Reading a nanobody interface with a Psychrobacter Hpt domain

The starting design is a nanobody that rests its three CDR loops on the helices of an Hpt domain-containing protein from Psychrobacter. All structures and binding outcomes here come from computation, and none has been measured.

Target: MSQTHDQTLTDIVIDYEQFDEMRDLLEDDFQELVSTYIIDSRHRIGLLATAVTENDNVNGFEIAHAIKGASANLGAVQMLELSSKLQEASRANTINQYESTVKQMMAAMDTLEADIQKYLGLS

Starting nanobody: QVQLQESGGGSVQAGGSLTLSCAASGYTPSLNVMGWFRQAPGKENEGVAAIILFADITTYADSVKGRFTISRDNAKDTVYLRMNSLKPEDTAIYYCASDFDILFRPNDYDYWGQGTQVTVSS

A model of the two together, with the target as the first chain:
């Protein structure tokens, strides 16, 4: 059996109320927010994978916190949930038990980027 | 916990300028948003300006657009509020805050400074 720490992930990829509020607030800057979020989050997920492998809970906490905050602002719900889980794992000094969660984050980023492109009509 | 320390408050005559600064120190997870709120005597606390740190995107209250500028220091977790063309209505205690939501919603900023007084005389 895989580790039970990952037994449920929300079906909701994007909170569209939050996403649309951010789009309305930022107007012309919104595309930059989205592009920067995707690039930075993919980079940080790579750093988080290293923190998991090395059981580096101090850096794991900081990286997870950064992803969590950016995800909340954009309305990236799966990313928010997964990063919250890793932040709590880091607080408990158990981040090395969550390799499958980091893999879920990689997949969640791919789903998120595709869903954003579809929603905004980009192809 | 994060500690936010404001500085740069004071008294100026209407039409004058001030620059506030806010330094974040202590245990600091990567901060995603920093901003400024203000509270004038007898009034509710209101958002003034915010910056989304990972994208360097700024937003302002309508009452200060074109007069106030929020910016950040690349080397430190420090933000500045440059206030130009000050009016007596800008008199308030100015608070630095950080949190996860840039919509200026009350209680969305997790960390708050102690505040710095700005007084604008006519």
């Amino acid at each position: 059996m895989s580790q039970t720490h990952d037994q449920t992930l929300t079906d909701i990829v994007i909170d569209y109320e939050q996403f649309d509020e951010m789009r309305d607030l930022l107007e012309d800057d919104f595309q930059e927010l989205v592009s920067t979020y995707i690039i930075d989050s993919r980079h940080r997920i790579g750093l988080l994978a290293t923190a998991v492998t090395e059981n580096d809970n101090v850096n794991g906490f900081e990286i997870a916190h950064a992803i969590k905050g950016a995800s909340a602002n954009l309305g990236a719900v799966q990313m928010l949930e997964l990063s919250s889980k890793l932040q709590e794992a880091s607080r408990a000094n158990t981040i090395n038990q969550y390799e499958s969660t980091v893999k879920q984050m990689m997949a969640a980023m791919d789903t998120l980027e595709a869903d954003i492109q579809k929603y905004l009509g980009l192809s | 916990q994060v500690q936010l320390q404001e500085s740069g408050g004071g008294s100026v005559q209407a039409g004058g300028s001030l620059t506030l600064s806010c330094a974040a120190s202590g245990y600091t997870p990567s901060l995603n948003v920093m901003g400024w709120f203000r509270q004038a005597p007898g009034k509710e606390n209101e958002g003034v300006a915010a910056i989304i740190l990972f994208a360097d995107i700024t937003t302002y209250a309508d009452s200060v657009k074109g007069r106030f500028t929020i910016s950040r220091d690349n080397a430190k977790d420090t933000v500045y509020l440059r206030m130009n063309s000050l009016k007596p209505e800008d008199t308030a205690i100015y608070y630095c805050a950080s949190d996860f939501d840039i919509l200026f919603r009350p209680n969305d900023y997790d960390y708050w400074g102690q505040g710095t007084q700005v007084t604008v005389s006519s």

Residues are numbered sequentially along each chain, not by an antibody scheme. In CDR1, Ser30 and Asn32 lie against the target's Ala66 and Gly69. In CDR2, Ile52, Phe54, Ala55 and Ile57 cover a largely hydrophobic patch that includes the target's Leu26, Leu33, Thr36, Tyr37 and Ala70. CDR3 touches target Met22, makes a backbone hydrogen bond to target Asn73, and forms a salt bridge from Arg105 to target Glu21. Each trial mutates the incumbent, the best nanobody so far, and is compared with it.

1. What does I102L, in CDR3, do? Computed binding stays about level, and the mutation is not kept. Leucine touches the target's Met22 as isoleucine did and adds packing and a backbone hydrogen bond with target Asn73. A few CDR1 and CDR2 contacts lapse, perhaps offsetting the gain.

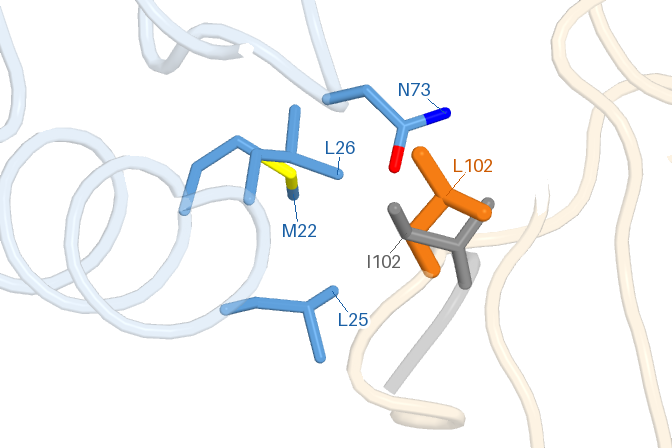
I102L beside target Met22, Leu25, Leu26 and Asn73, with the old side chain gray, the new one orange and the target blue. In every panel, a dashed line is a polar contact in that particular model; the text goes by what most predictions agree on, which may be fewer bonds.

2. How does Y27I fare in CDR1? It ranks about the same, so Tyr27 stays. Neither side chain holds a steady contact with the target, which probably leaves the interface indifferent to the swap.

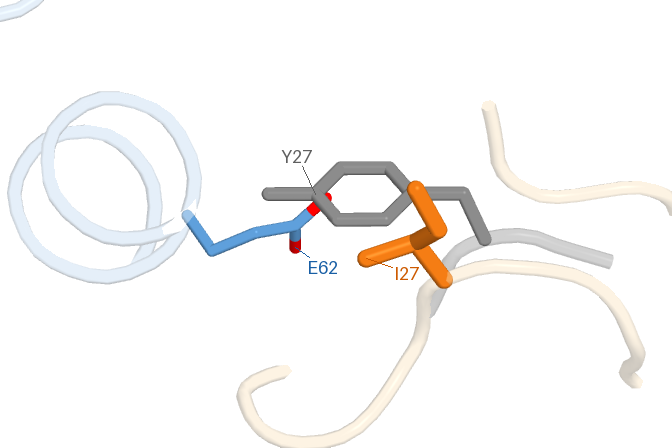
Y27I near target Glu62, with the old binder laid onto the new pose.

3. What follows from F54Y, which adds a hydroxyl in CDR2? The variant is predicted to bind far more tightly and becomes the incumbent. Both rings lie against the target's Leu33, Thr36, Tyr37 and Ala70, while the nanobody's Thr59 newly reaches target Leu25. The hydroxyl may suit the polar rim of this patch, but the contacts alone do not explain so large a gain.

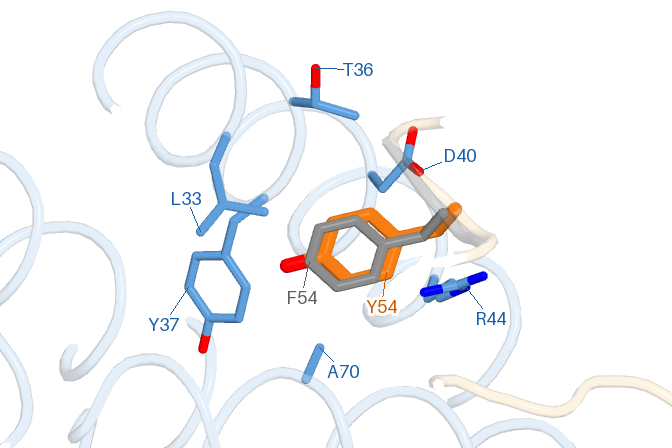
F54Y among target Leu33, Thr36, Tyr37, Asp40, Arg44 and Ala70.

4. How does N32T/L103P, spanning CDR1 and CDR3, compare? Computed binding goes up, and both mutations carry forward. Thr32 stays on the target's Gly69 and trades Ala66 for Asn73. Pro103 keeps the target's Met22 and Leu25, releases Glu21, and may stiffen the loop. New hydrogen bonds join the nanobody's Tyr54 to target Asn73 and its Ser30 backbone to target His65. Neither mutation can be credited alone.

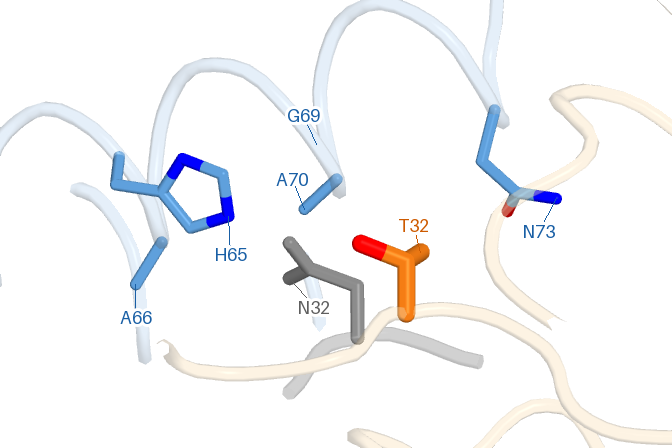
N32T near target His65, Ala66, Gly69, Ala70 and Asn73.

5. What happens with S30Y/I57F, an aromatic ring in each of CDR1 and CDR2? It ranks far worse, with no reliable placement on the target, and is dropped. Ser30 had sat against the target's His65 and Ala66, and Ile57 against Leu26, Asp29, Glu32 and Leu33. Either ring might crowd its site, but the pair does not reveal which matters.

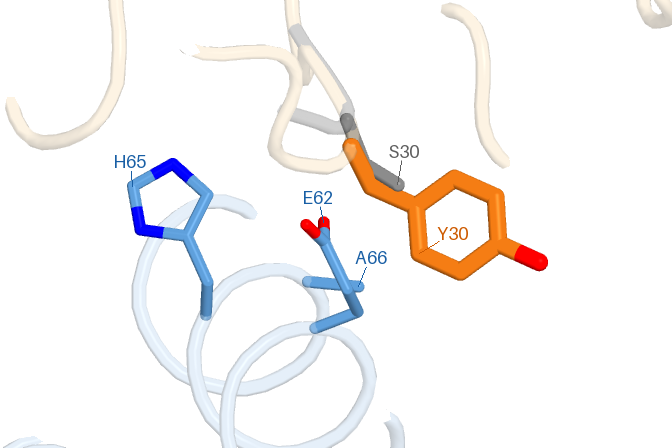
S30Y near target Glu62, His65 and Ala66.

6. Where does I102Y leave the design? It is predicted to bind more weakly, so Ile102 remains. The ring keeps the target's Glu21 and Met22 but exchanges Gln18 for Leu25. A large aromatic side chain seems to fit this partly polar spot less well than a compact one.

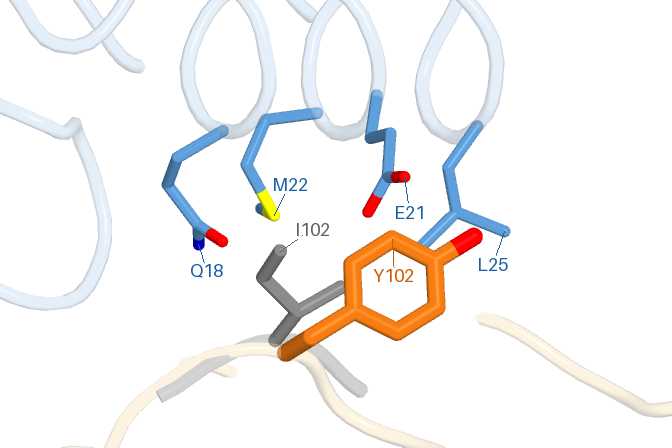
I102Y beside target Gln18, Glu21, Met22 and Leu25.

7. What comes of T28Y/D101I, in CDR1 and CDR3? The pair ranks better and gives a new incumbent. Residue 28 has no lasting target contact before or after. Ile101 preserves the aspartate's backbone hydrogen bond to target Asn73 and adds packing on target Ala72. Replacing a charge with hydrocarbon beside an alanine plausibly helps, though it is not tested separately.

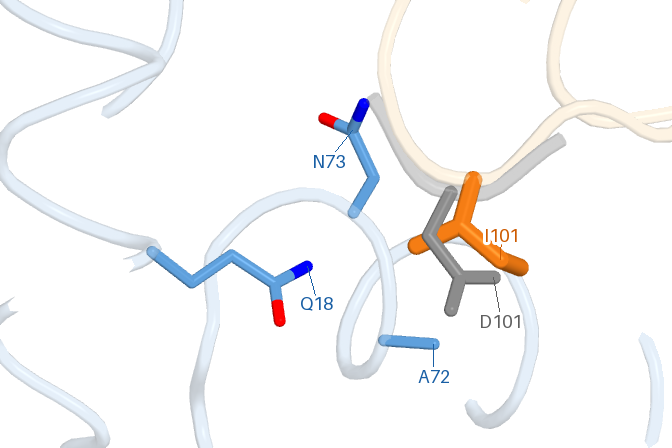
D101I near target Gln18, Ala72 and Asn73.

8. And L31F, in CDR1? Predicted binding is essentially unchanged, and Leu31 is retained. Neither leucine nor phenylalanine engages the target steadily, so the extra hydrophobic surface apparently goes unused.

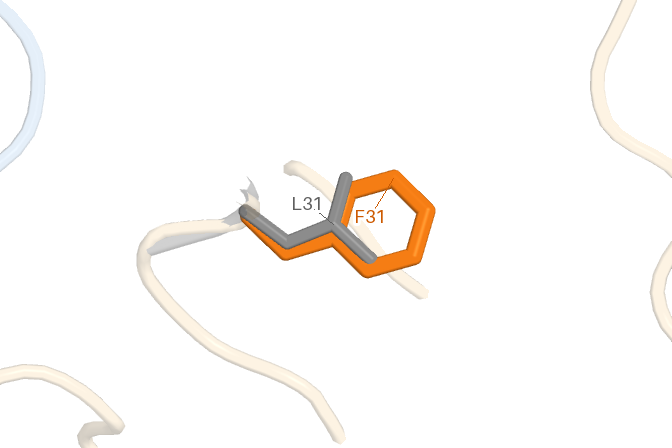
L31F, with no target residue close enough to draw.

9. What is the effect of Y54F/I57S, both in CDR2? Computed binding goes down sharply, no convincing pose emerges, and the incumbent stands. Phenylalanine cannot make Tyr54's hydrogen bond to target Asn73, and serine lacks the bulk that Ile57 laid on target Leu26 and Leu33. Trial 3 suggests the missing hydroxyl matters, but the share of each mutation is unknown.

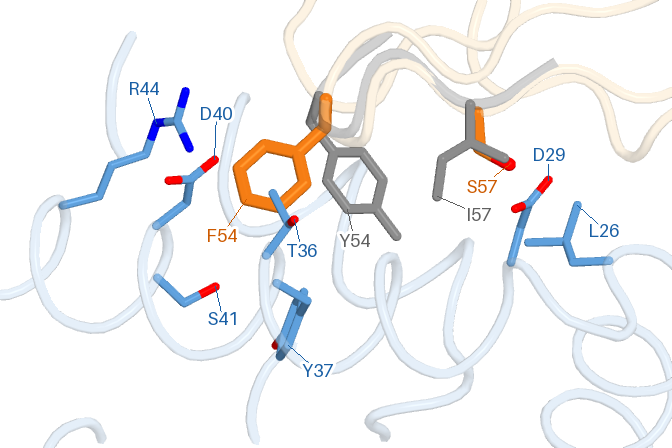
Y54F/I57S laid onto the earlier design's pose, near target Leu26, Asp29, Thr36, Tyr37 and Asp40.

10. How does T58R, a positive charge in CDR2, rank? It comes out about even and is set aside. Like threonine, arginine only grazes the target's Asp29. An opposite charge nearby seems to offer little unless the two side chains actually pair.

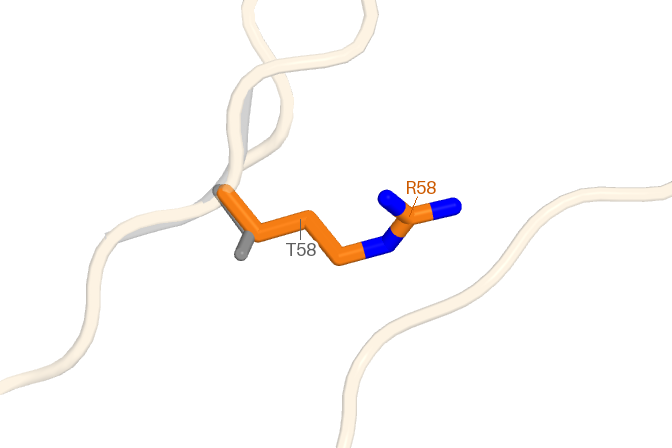
T58R, with no target residue within drawing range.

11. What does I102T do in CDR3? The design is predicted to bind more tightly, and Thr102 joins the incumbent. Isoleucine had leaned on the target's Gln18, Glu21 and Met22. Threonine stays against Glu21 and hydrogen-bonds to Gln18, while the nanobody's Ile52 picks up target Met22. After leucine and tyrosine, this suggests that the site prefers a small polar partner to more bulk.

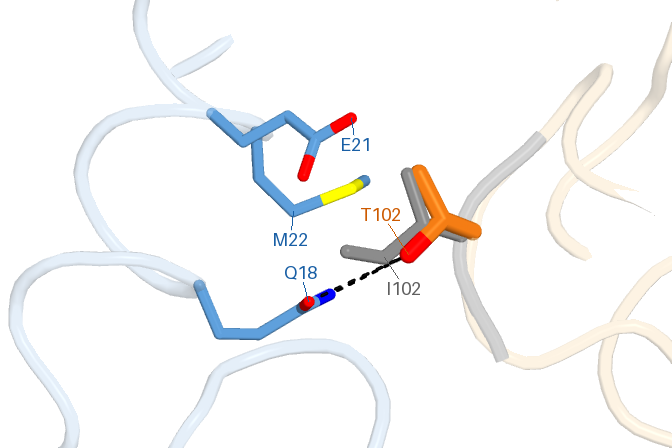
I102T beside target Gln18, Glu21 and Met22.

12. What results from A55L, in CDR2? It ranks far worse, and Ala55 stays. Leucine keeps alanine's contacts with the target's Leu33 and Thr36 and adds Glu32. However, the nanobody's Ile52 loses target Met22 and Leu33, and its Tyr54 loses target Tyr37. The longer side chain probably props the loop away from the hydrophobic patch.

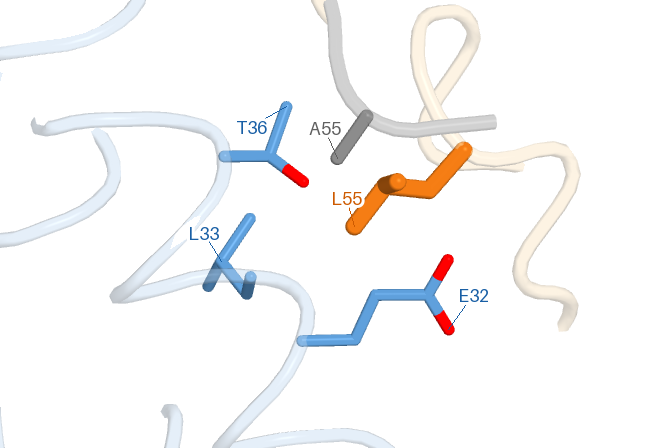
A55L against target Glu32, Leu33 and Thr36.

13. How does F104G play out in CDR3? Computed binding goes down steeply, so the mutation is discarded. Phe104 rests on the target's Leu25, whereas glycine makes no stable contact. Removing the ring gives up hydrophobic packing and may also loosen the loop.

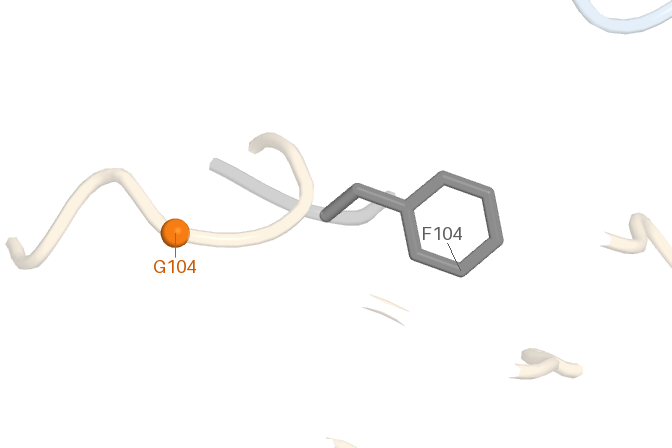
F104G with the old binder laid onto the new pose and no target residue near enough to draw.

14. What about T32M/R105H, in CDR1 and CDR3? The variant is predicted to bind more weakly and is not adopted. Methionine touches only the target's Gly69, just as threonine did. Histidine, usually uncharged, makes a hydrogen bond to target Glu21 in place of arginine's salt bridge. The lost charge is a plausible cause, though methionine may contribute.

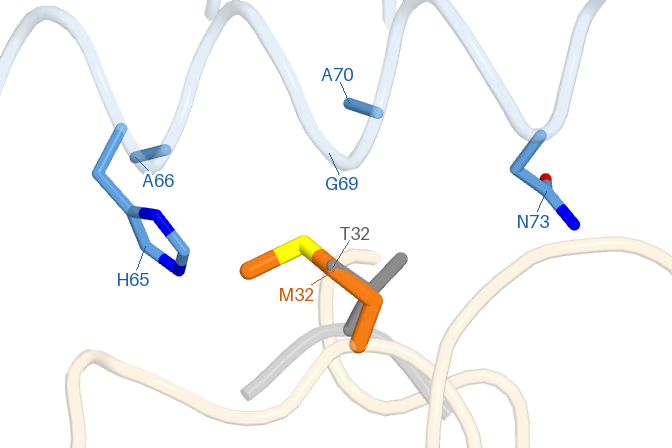
T32M near target His65, Ala66, Gly69, Ala70 and Asn73.

15. What does I57G change in CDR2? It ranks worse, leaving Ile57 in place. Isoleucine covers the target's Leu26, Glu32 and Leu33, while glycine merely brushes Leu26. A new hydrogen bond from the nanobody's Thr59 to the backbone of target Leu25, and a salt bridge from its Lys65 to target Glu27, apparently cannot repay the lost packing.

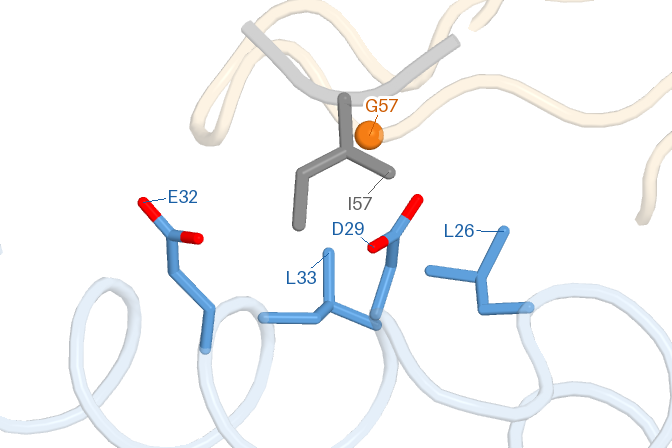
I57G beside target Leu26, Asp29, Glu32 and Leu33.

16. How do two leucines in CDR3, F104L/R105L, perform? Computed binding goes down, and neither is kept. Leu104 scarcely reaches the target's Leu25, which the ring had covered. Leu105 hardly meets target Glu21 and cannot form a salt bridge. Both losses could count, and this trial does not separate them.

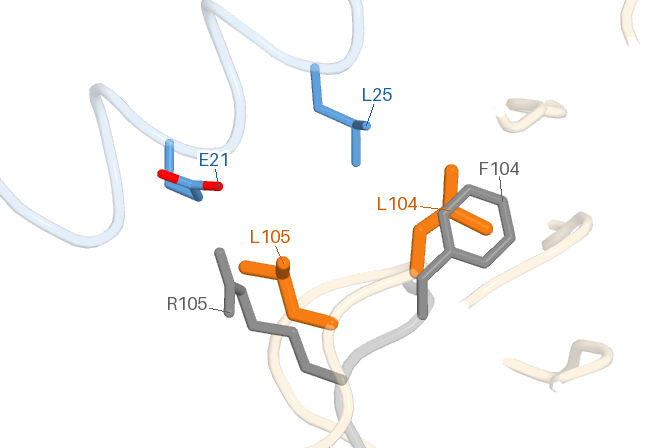
F104L/R105L near target Glu21 and Leu25.

17. What follows from Y54N, in CDR2? The design is predicted to bind much more weakly, so Tyr54 remains. Tyrosine lies on the target's Leu33, Tyr37 and Ala70 and hydrogen-bonds to Asn73. Asparagine only skims the target's Thr36, Asp40, Arg44 and Ala70. Polarity alone seems insufficient, since the ring both fills the patch and carries the hydroxyl to its partner.

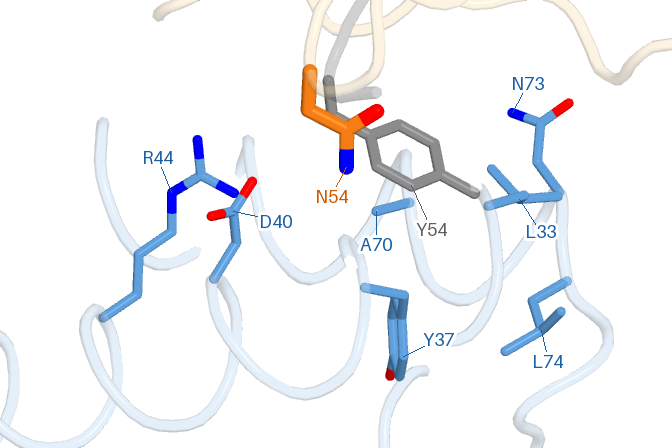
Y54N among target Leu33, Tyr37, Asp40, Arg44, Ala70, Asn73 and Leu74.

18. How does R105N fare in CDR3? It ranks worse, and the incumbent holds. The shorter, neutral asparagine loses arginine's packing and salt bridge with the target's Glu21 and finds no other steady partner. This single mutation supports the inference from trials 14 and 16 that the site wants both reach and positive charge.

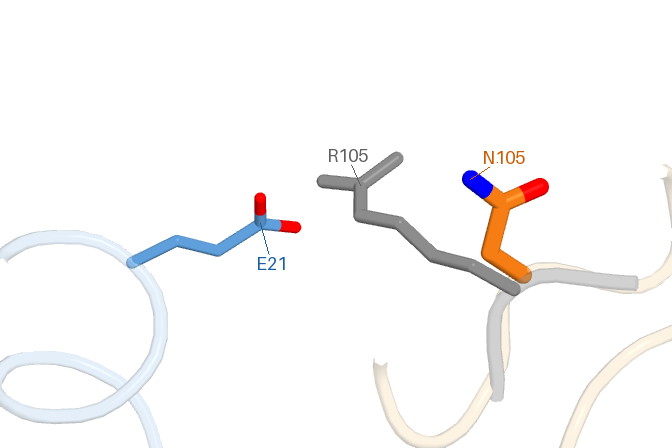
R105N near target Glu21.

The best design overall comes from trial 11 and carries T28Y/N32T/F54Y/D101I/I102T/L103P. It is predicted to bind far more tightly than the start, with a confidently modelled interface.

Final nanobody: QVQLQESGGGSVQAGGSLTLSCAASGYYPSLTVMGWFRQAPGKENEGVAAIILYADITTYADSVKGRFTISRDNAKDTVYLRMNSLKPEDTAIYYCASDFITPFRPNDYDYWGQGTQVTVSS

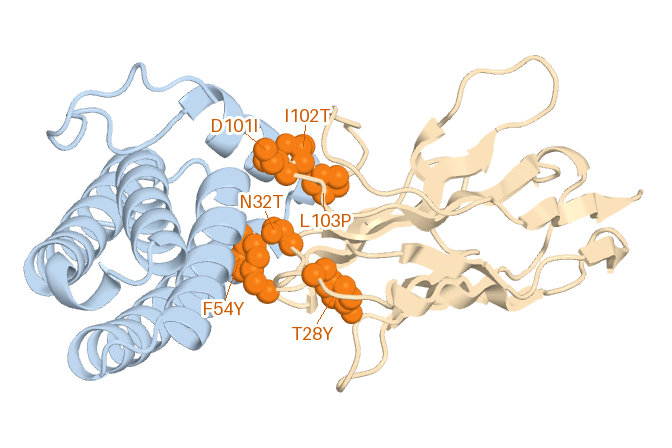
The final complex, with the target pale blue, the binder pale orange and side chains that differ from the start as orange spheres.

The predictions favor a binder that covers the target's hydrophobic helix faces and pairs with the polar residues at their edges. In CDR2, that means tyrosine at 54, with its ring on target Leu33, Tyr37 and Ala70 and its hydroxyl at Asn73. Around it belong a small residue at 55 and aliphatic side chains at 52 and 57, over target Leu26 and Leu33.

In CDR3, the predictions favor a small hydrogen-bonding residue at 102 for target Gln18, an aromatic ring at 104 for target Leu25, and arginine at 105 for target Glu21. Thr32, Ile101 and Pro103 also sit in the interface, but each arrived in a pair, so their individual value is uncertain.

The substitutions tried at 27, 31 and 58, which have little or no target contact, make little predicted difference. The changes to avoid are added bulk at 55, a ring at 102, rings at 30 and 57 together, stripping the large side chains from 54, 57 or 104, and removing the charge at 105.